# Mutating a minibinder against a DUF3775 domain-containing protein

The target is a DUF3775 domain-containing protein from Rhodobacterales.

Target sequence: MTEIASNKAEQVALMAREIERAEPELRAFIADMNEDEQAELVALVWTGRGVFEAEEFEQAVETARREKTTPTEDYLLATPNLAYDIEAGLEALGIDVTAAAEDVMGR

Starting binder: PPLVQKVLALYDAFVDIRYYSGSPSKELIERIANKMEKLIEKLEESGYDADVMEELQEKFEEVVEELEKLQ

This is the structural model for those sequences.
């Protein structure tokens, strides 16, 4: 995933945290992304959900490109927990994600 | 999050991928089903809440039924 795509993905996640207010802006932002960037964004969501492992990210992108029949913005805005899925996908890929002060102390 | 949340995320993907792709490939649905099955097996080994396990199993069966239709 390119540096530009990851920055845009982080922006999508930020807007999605306030989806009730930000939906029109988020929809326009996603719709203005090119098709390759949109496929990467969908693949990121699927990776965050565990459909694809991080090592399979390129396969996820190709699958998103191949299987698309709905505008990406329509799909993603219907996705529950969009912000969470994107952040989980970025984390799985080892991309730095600013997290709220959360406790990661497992045993 | 707990393995339960991972199973539910996979089920959510199953539900909305059918919206993304008007005719999702058998391979994609099978991938989701396989990952759900593995996580449910892990939860069963841990002895997780029986009511929750029943709900997860019902969701898994829904995915399997769709997979069978794609024969």
């Amino acid at each position: 995933m390119t540096e530009i795509a990851s920055n845009k993905a982080e922006q999508v996640a930020l807007m999605a945290r306030e989806i009730e207010r930000a939906e029109p802006e988020l929809r326009a932002f996603i719709a203005d992304m090119n098709e390759d960037e949109q496929a990467e964004l969908v693949a990121l969501v699927w990776t965050g959900r565990g459909v694809f492992e991080a090592e399979e990210f390129e396969q996820a992108v190709e699958t998103a490109r191949r299987e698309k029949t709905t505008p990406t913005e329509d799909y993603l805005l219907a996705t529950p927990n969009l912000a969470y899925d994107i952040e989980a996908g970025l984390e799985a890929l080892g991309i730095d994600v600013t997290a709220a002060a959360e406790d990661v102390m497992g045993r | 999050p707990p393995l339960v949340q991972k199973v539910l995320a996979l089920y959510d993907a199953f539900v909305d991928i059918r919206y993304y792709s008007g005719s999702p490939s058998k391979e994609l649905i099978e991938r989701i089903a396989n990952k759900m099955e593995k996580l449910i097996e892990k939860l069963e080994e841990s002895g997780y809440d029986a009511d929750v396990m029943e709900e997860l199993q019902e969701k898994f069966e829904e995915v399997v039924e769709e997979l069978e239709k794609l024969q």

All structures and outcomes here are computed predictions, not laboratory measurements.

## Step 1: R18Q/Y19F

Is the R18Q/Y19F variant predicted to bind better than the starting design, our first reference?

Yes, it is predicted to be better. Binder position 19, in helix 1, keeps its backbone hydrogen bond to target T70, and the phenylalanine now also packs against target T70, D74, Y75 and A78. Removing the hydroxyl may let the ring settle into this patch. Position 18 makes no steady contact either way, so Y19F is the likelier cause, though it is not tested alone. Both mutations are carried into the new reference.

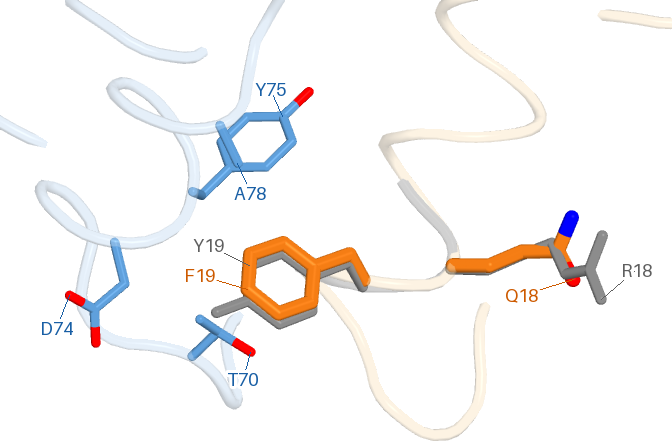
Y19F and R18Q near target T70, D74, Y75 and A78, with old side chains gray, new ones orange and target residues blue. The close-ups each come from a single predicted structure, whose polar contacts are dashed; the text counts only contacts that most of the models share.

## Step 2: A9Y/R31N/K35S

Is the binder improved by A9Y/R31N/K35S?

It appears not; predicted binding is far worse. In binder helix 2, R31 and K35 form salt bridges with target E56 and E53. The short, neutral replacements lose both, along with packing on target F52 and a hydrogen bond to target Q59. In helix 1, Y9 lies against target N81 and Y84 instead of R49. The lost charge pairing is a plausible cause, and the reference stays.

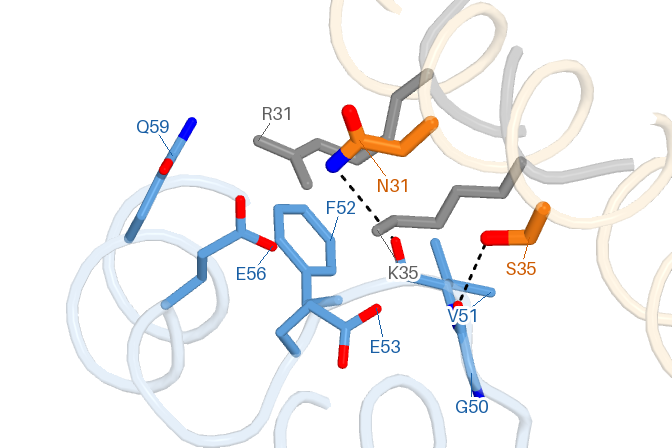
R31N and K35S with target G50, V51, F52, E53, E56 and Q59.

## Step 3: L10N/S25K

Does L10N/S25K compromise predicted binding relative to the reference?

Yes, it does. Binder L10, in helix 1, covers target G50 and V51. Asparagine trades that nonpolar contact for a hydrogen bond to the backbone of target R49, and binder K35 also comes off V51. In the binder's loop, K25 keeps a backbone hydrogen bond to target E67 but loses the one from serine's hydroxyl, forming no salt bridge in return. Neither mutation is kept.

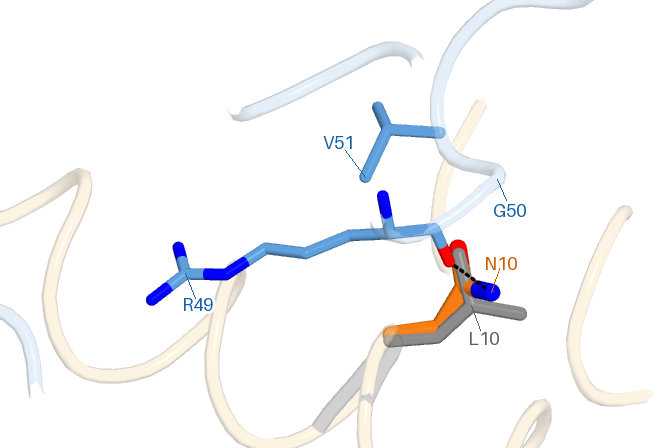
L10N beside target R49, G50 and V51.

## Step 4: K6E/F19R/Y20L

In which direction does K6E/F19R/Y20L push predicted binding?

Downward. Binder Y20, at the end of helix 1, nestles among target V42, W46, A64, E67, K68 and Y75, and hydrogen-bonds to the A64 backbone. Leucine, shorter and without a hydroxyl, packs only on Y75. Binder R19 contacts only target A78, while position 6 just grazes target R49 before and after. The vacated tyrosine site probably matters most, and the reference is unchanged.

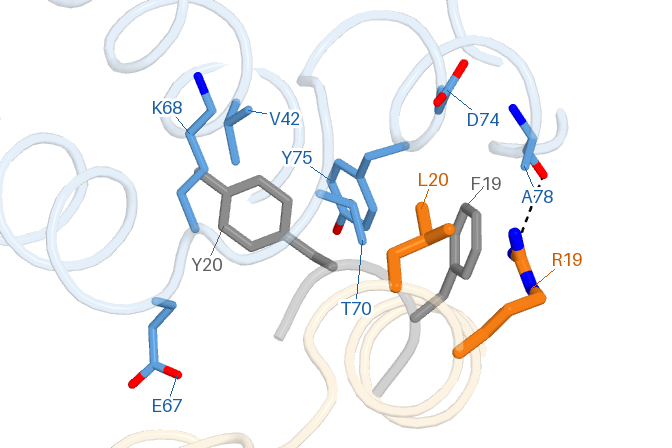
Y20L and F19R among target V42, E67, K68, T70, D74, Y75 and A78.

## Step 5: A9E/L28H

Is the design predicted to be a worse binder than the reference after A9E/L28H?

Yes, it is expected to bind worse. Binder L28, in helix 2, rests on target F52, T63 and E67. Histidine gains target W46 and a hydrogen bond to E67 but leaves F52, and a polar ring may suit this partly nonpolar surface less well. Binder E9 loses alanine's packing on target R49 and forms no salt bridge despite the opposite charges. The variant is set aside.

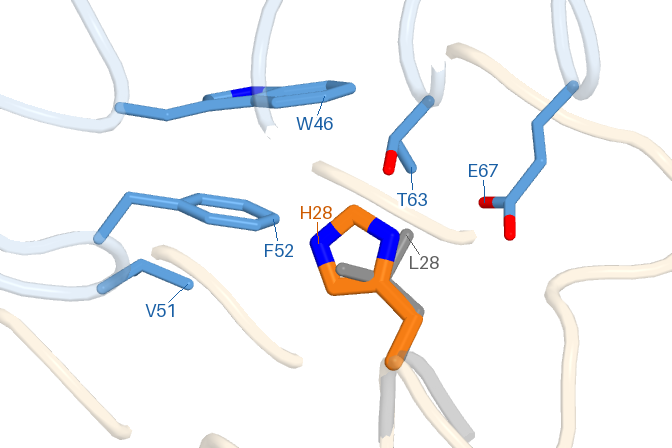
L28H with target W46, V51, F52, T63 and E67.

## Step 6: S21E/L28V/K35S

Weaker or stronger in the prediction: the binder with S21E/L28V/K35S?

Much weaker. Serine 21 in the binder's loop hydrogen-bonds to target E67, whereas glutamate loses those bonds and puts one negative charge beside another. The smaller binder V28 reaches only target F52, and binder S35 gives up the salt bridge to target E53. Charge repulsion, thinner packing and the missing bridge could all contribute. The reference stands.

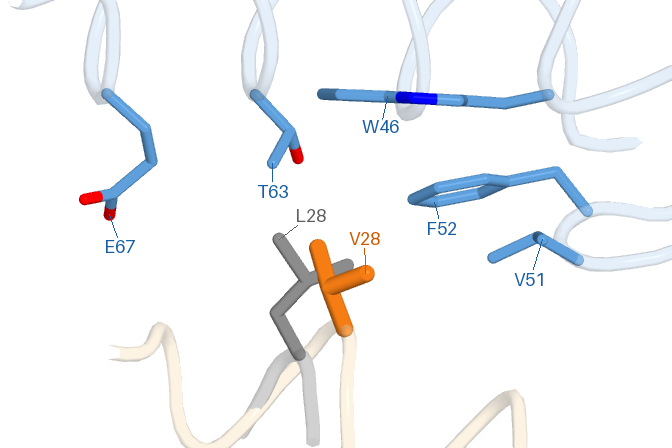
L28V near target W46, V51, F52, T63 and E67.

## Step 7: L10A/Q71N

Is the L10A/Q71N variant predicted to be the better binder?

No, it is predicted to be worse. Binder A10 no longer reaches target G50 and V51, and binder K35 again loses its packing on V51. Position 71, the binder's last residue, has no steady contact in either form. Together with L10N, this suggests that position 10 needs enough nonpolar bulk to cover that target loop. Both mutations are dropped.

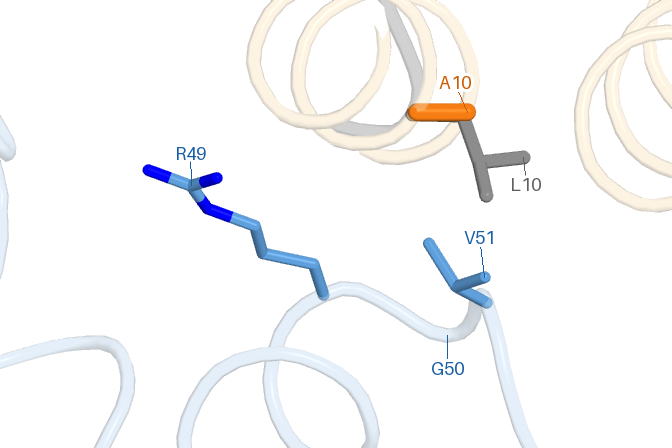
L10A next to target R49, G50 and V51.

## Step 8: I17M/F19G/L28F

Does I17M/F19G/L28F improve the binder?

It appears not; predicted binding is about the same. Binder G19 keeps the backbone bond to target T70 but loses all the ring's packing. Meanwhile, binder F28 spreads over target W46, V51, F52 and T63, and binder M17, in helix 1, adds target E67 to its contact with W46. These gains may offset the loss, although a ring at 19 could also simply be dispensable. The reference is retained.

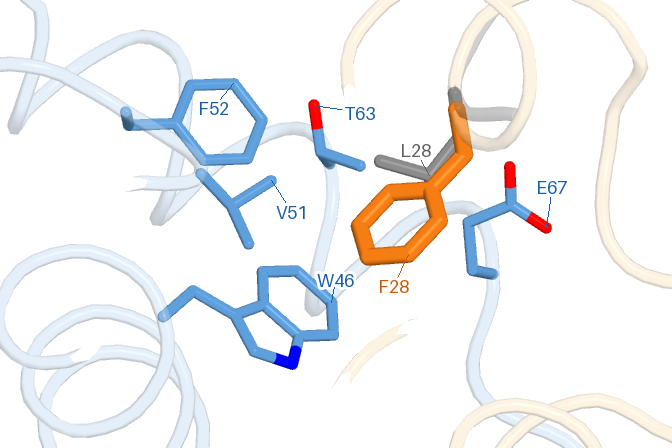
L28F with target W46, V51, F52, T63 and E67.

## Step 9: K6H/E27Q/R31K

Is predicted binding compromised by K6H/E27Q/R31K?

Yes, severely. Binder K31 preserves the salt bridge to target E56 and packing on F52, but loses arginine's hydrogen bonds to target Q59 and the V51 backbone, as well as its packing on V51. Binder position 6 loses only a glancing contact, and 27 has no steady one. Charge alone therefore seems insufficient at 31, where arginine's branched tip can bond to several partners. Nothing is carried forward.

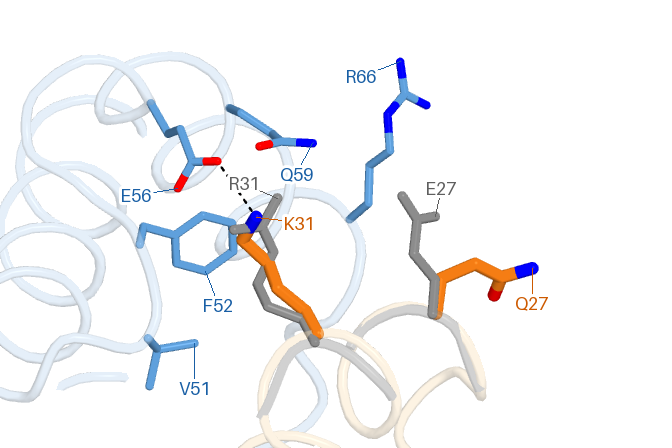
R31K and E27Q with target V51, F52, E56, Q59 and R66.

## Step 10: G22D/I29M/E30Q

Which way does G22D/I29M/E30Q move predicted binding?

Upward. Glycine 22 in the binder's loop offers target T69 only a backbone hydrogen bond. Aspartate keeps it and adds a side-chain hydrogen bond and packing, as suits a short acceptor beside a threonine. Binder positions 29 and 30, in helix 2, make no steady contact, so G22D is the most visible explanation, though indirect effects remain possible. All three mutations join the reference.

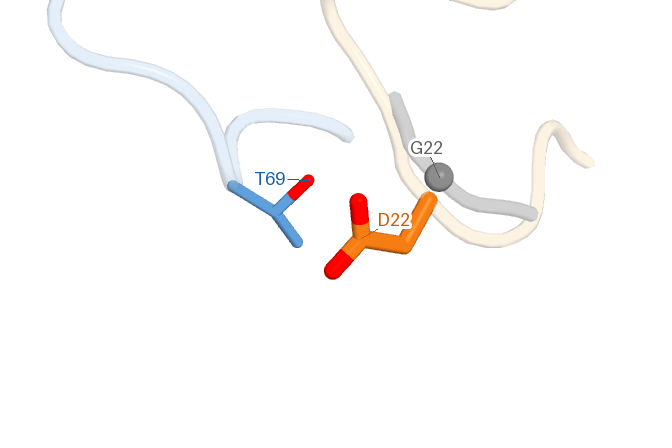
G22D beside target T69.

## Step 11: L3K/D12S/E66F

With L3K/D12S/E66F, is the binder expected to bind worse than the reference?

No, it is predicted to bind about the same. Binder D12, in helix 1, only brushes target R49 and P80, and serine just brushes R49. Binder positions 3 and 66, in helices 1 and 3, have no steady target contact, which probably explains why such large chemical changes matter so little. The reference stays as it is.

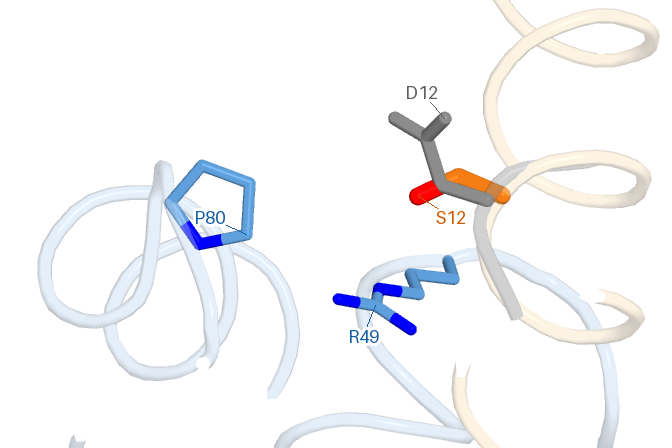
D12S near target R49 and P80.

## Step 12: F19R/I32M/K35G

Is the binder with F19R/I32M/K35G predicted to be weaker or stronger?

Weaker. Binder R19 keeps the backbone bond to target T70 but packs only on A78, and nearby binder D16 loses hold of target Y75. Binder G35 has no side chain to pair with target E53 or rest on V51. Binder M32 packs on V51 just as isoleucine does, so suspicion falls on positions 19 and 35. The variant is not adopted.

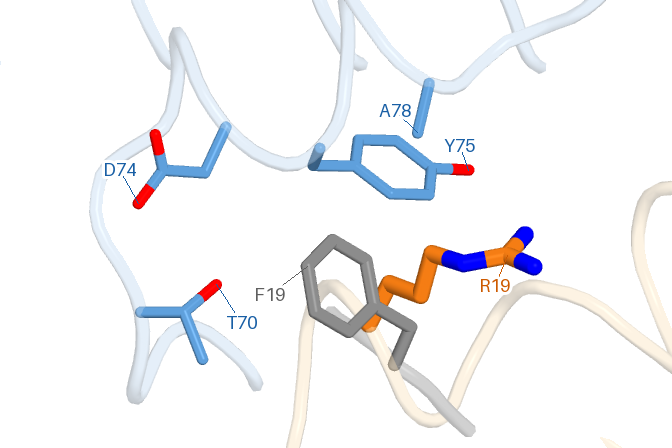
F19R with target T70, D74, Y75 and A78.

## Step 13: D12S/E45A/Q57K

Is the D12S/E45A/Q57K variant predicted to outdo the reference?

No, it is predicted to be comparable. Binder S12 skims target R49 and P80 much as aspartate does, and binder positions 45 and 57, in helices 2 and 3, make no steady contact. This second neutral result with D12S suggests that the charge at 12 contributes little. The reference carries on unchanged.

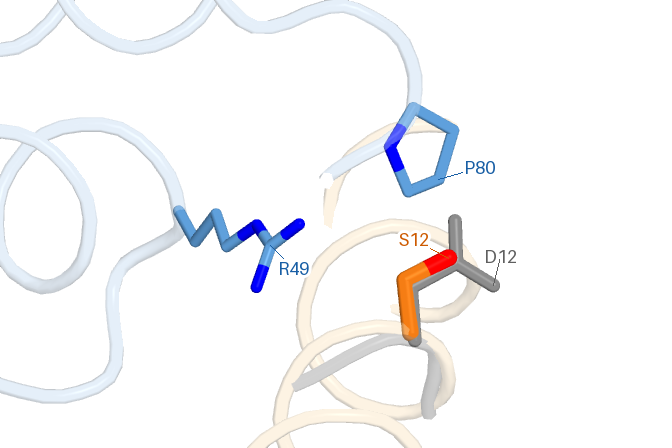
D12S alongside target R49 and P80.

## Step 14: A9E/A13L/Y20E

Is this binder improved by A9E/A13L/Y20E?

It appears not; predicted binding worsens sharply. The binder shifts on the target, and its E20 abandons the tyrosine site to form a salt bridge with target R49 and pack on P80. Binder D16 loses its own bridge to R49, and binder L10 leaves target G50 and V51. Binder L13 still packs on R49, but E9 does not. Losing the aromatic anchor probably drives the shift, though the larger residues at 9 and 13 may contribute. The reference holds.

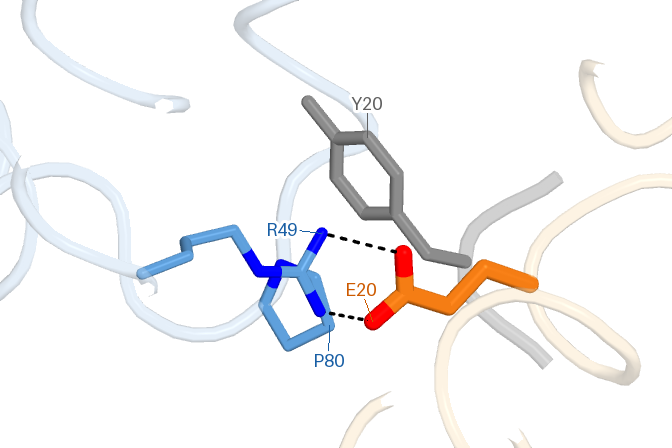
Y20E with target R49 and P80, the old binder laid onto the new pose.

## Step 15: F19Y/P24F

Does F19Y/P24F compromise predicted binding relative to the reference?

Yes, by a wide margin. Binder Y19 retains only the backbone bond to target T70, mirroring step 1. Binder F24 loses proline's faint contact with target E67, and hydrogen bonds from binder S21 to E67 and from binder D22 to target T69 disappear. Replacing the rigid proline may unsettle this loop, so the hydroxyl cannot take all the blame. Neither mutation is kept.

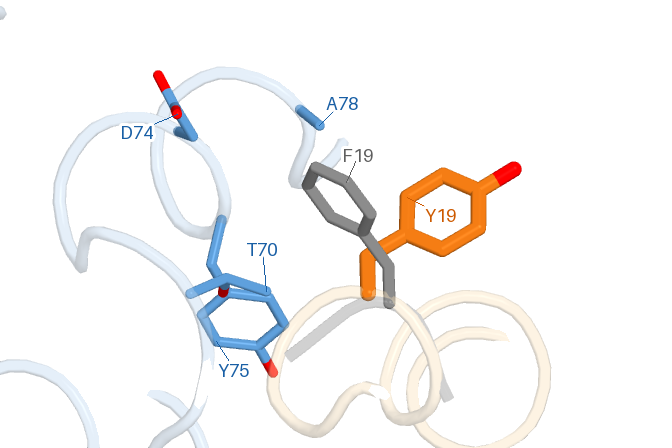
F19Y with target T70, D74, Y75 and A78.

## Step 16: A9Q/Y20H/D22R

In which direction does A9Q/Y20H/D22R push predicted binding?

Steeply downward. Binder H20 packs only on target Y75 and A78, losing tyrosine's other packing and its hydrogen bonds to target A64, T69 and T70. A smaller, more polar ring is apparently a poor substitute. Binder R22 gives up aspartate's bonds to T69, and binder Q9 merely grazes target R49 and Y84. With all three sites disturbed, their shares cannot be separated. The reference remains.

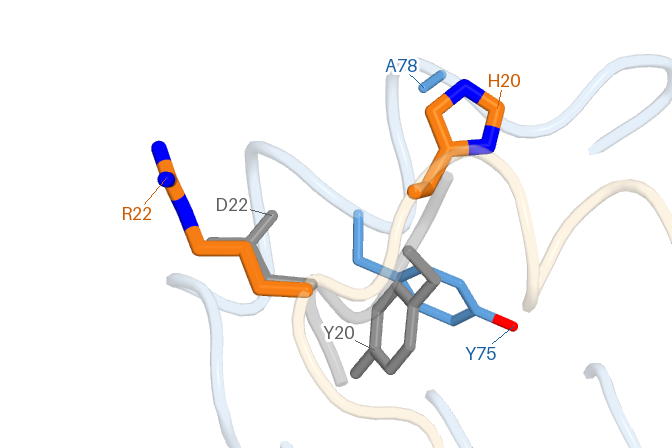
Y20H and D22R with target Y75 and A78, the old binder laid onto the new pose.

## Step 17: F19L/P24A

Is the design a worse predicted binder than the reference after F19L/P24A?

Yes, it is expected to bind worse. Binder L19 keeps the backbone bond to target T70 but none of the ring's packing. Binder A24 grazes target E67 as proline does, yet binder S21 and D22 again lose hydrogen bonds to target E67 and T69. This recurrence hints that proline shapes the loop, although both variants also alter position 19. The variant is set aside.

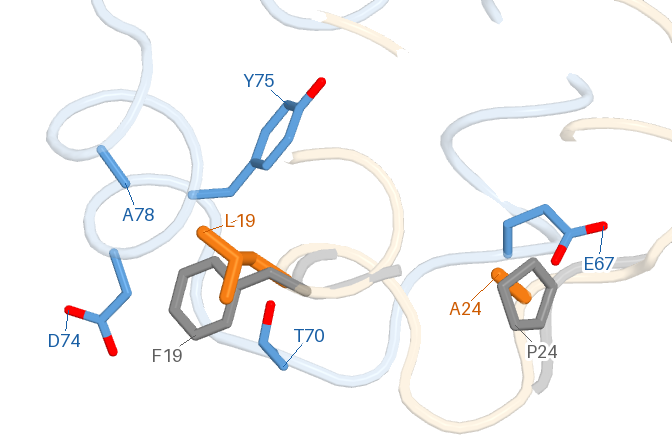
F19L and P24A with target E67, T70, D74, Y75 and A78.

## The final design

The best design overall is the reference from step 10, carrying R18Q/Y19F/G22D/I29M/E30Q. It is predicted to bind far better than the starting design, and its interface is modelled with confidence.

Final binder: PPLVQKVLALYDAFVDIQFYSDSPSKELMQRIANKMEKLIEKLEESGYDADVMEELQEKFEEVVEELEKLQ

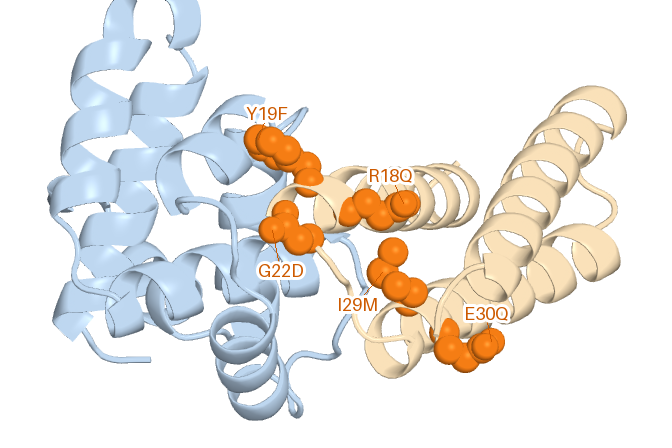
The final complex, with the target pale blue, the binder pale orange and side chains that differ from the start as orange spheres.

## What this target wants from a binder

Because the mutations come in groups, preferences at single positions are inferences. Above all, the predictions favor tyrosine at binder position 20, packed among target V42, W46 and Y75 and bonded to the A64 backbone. Variants with leucine, glutamate or histidine there all fare worse. At binder position 19, phenylalanine packs best, although glycine is tolerated alongside I17M/L28F.

In the binder's loop, they favor short hydrogen-bonding side chains: S21 and S25 for target E67, and D22 for target T69, with P24 possibly holding the shape. A negative charge at 21, next to E67, is best avoided.

Around target G50, V51 and F52, they favor substantial nonpolar side chains: leucine at binder position 10, and leucine or perhaps phenylalanine at 28, rather than smaller or polar residues. Binder R31 and K35 pair with target E56 and E53, and every variant replacing either does worse, even with lysine at 31.

Against target R49, the favored design keeps the D16 salt bridge and small alanines at binder positions 9 and 13; no variant enlarging 9 matches its reference. Binder positions 3, 12, 45, 57 and 66 accept the changes tried with little predicted effect.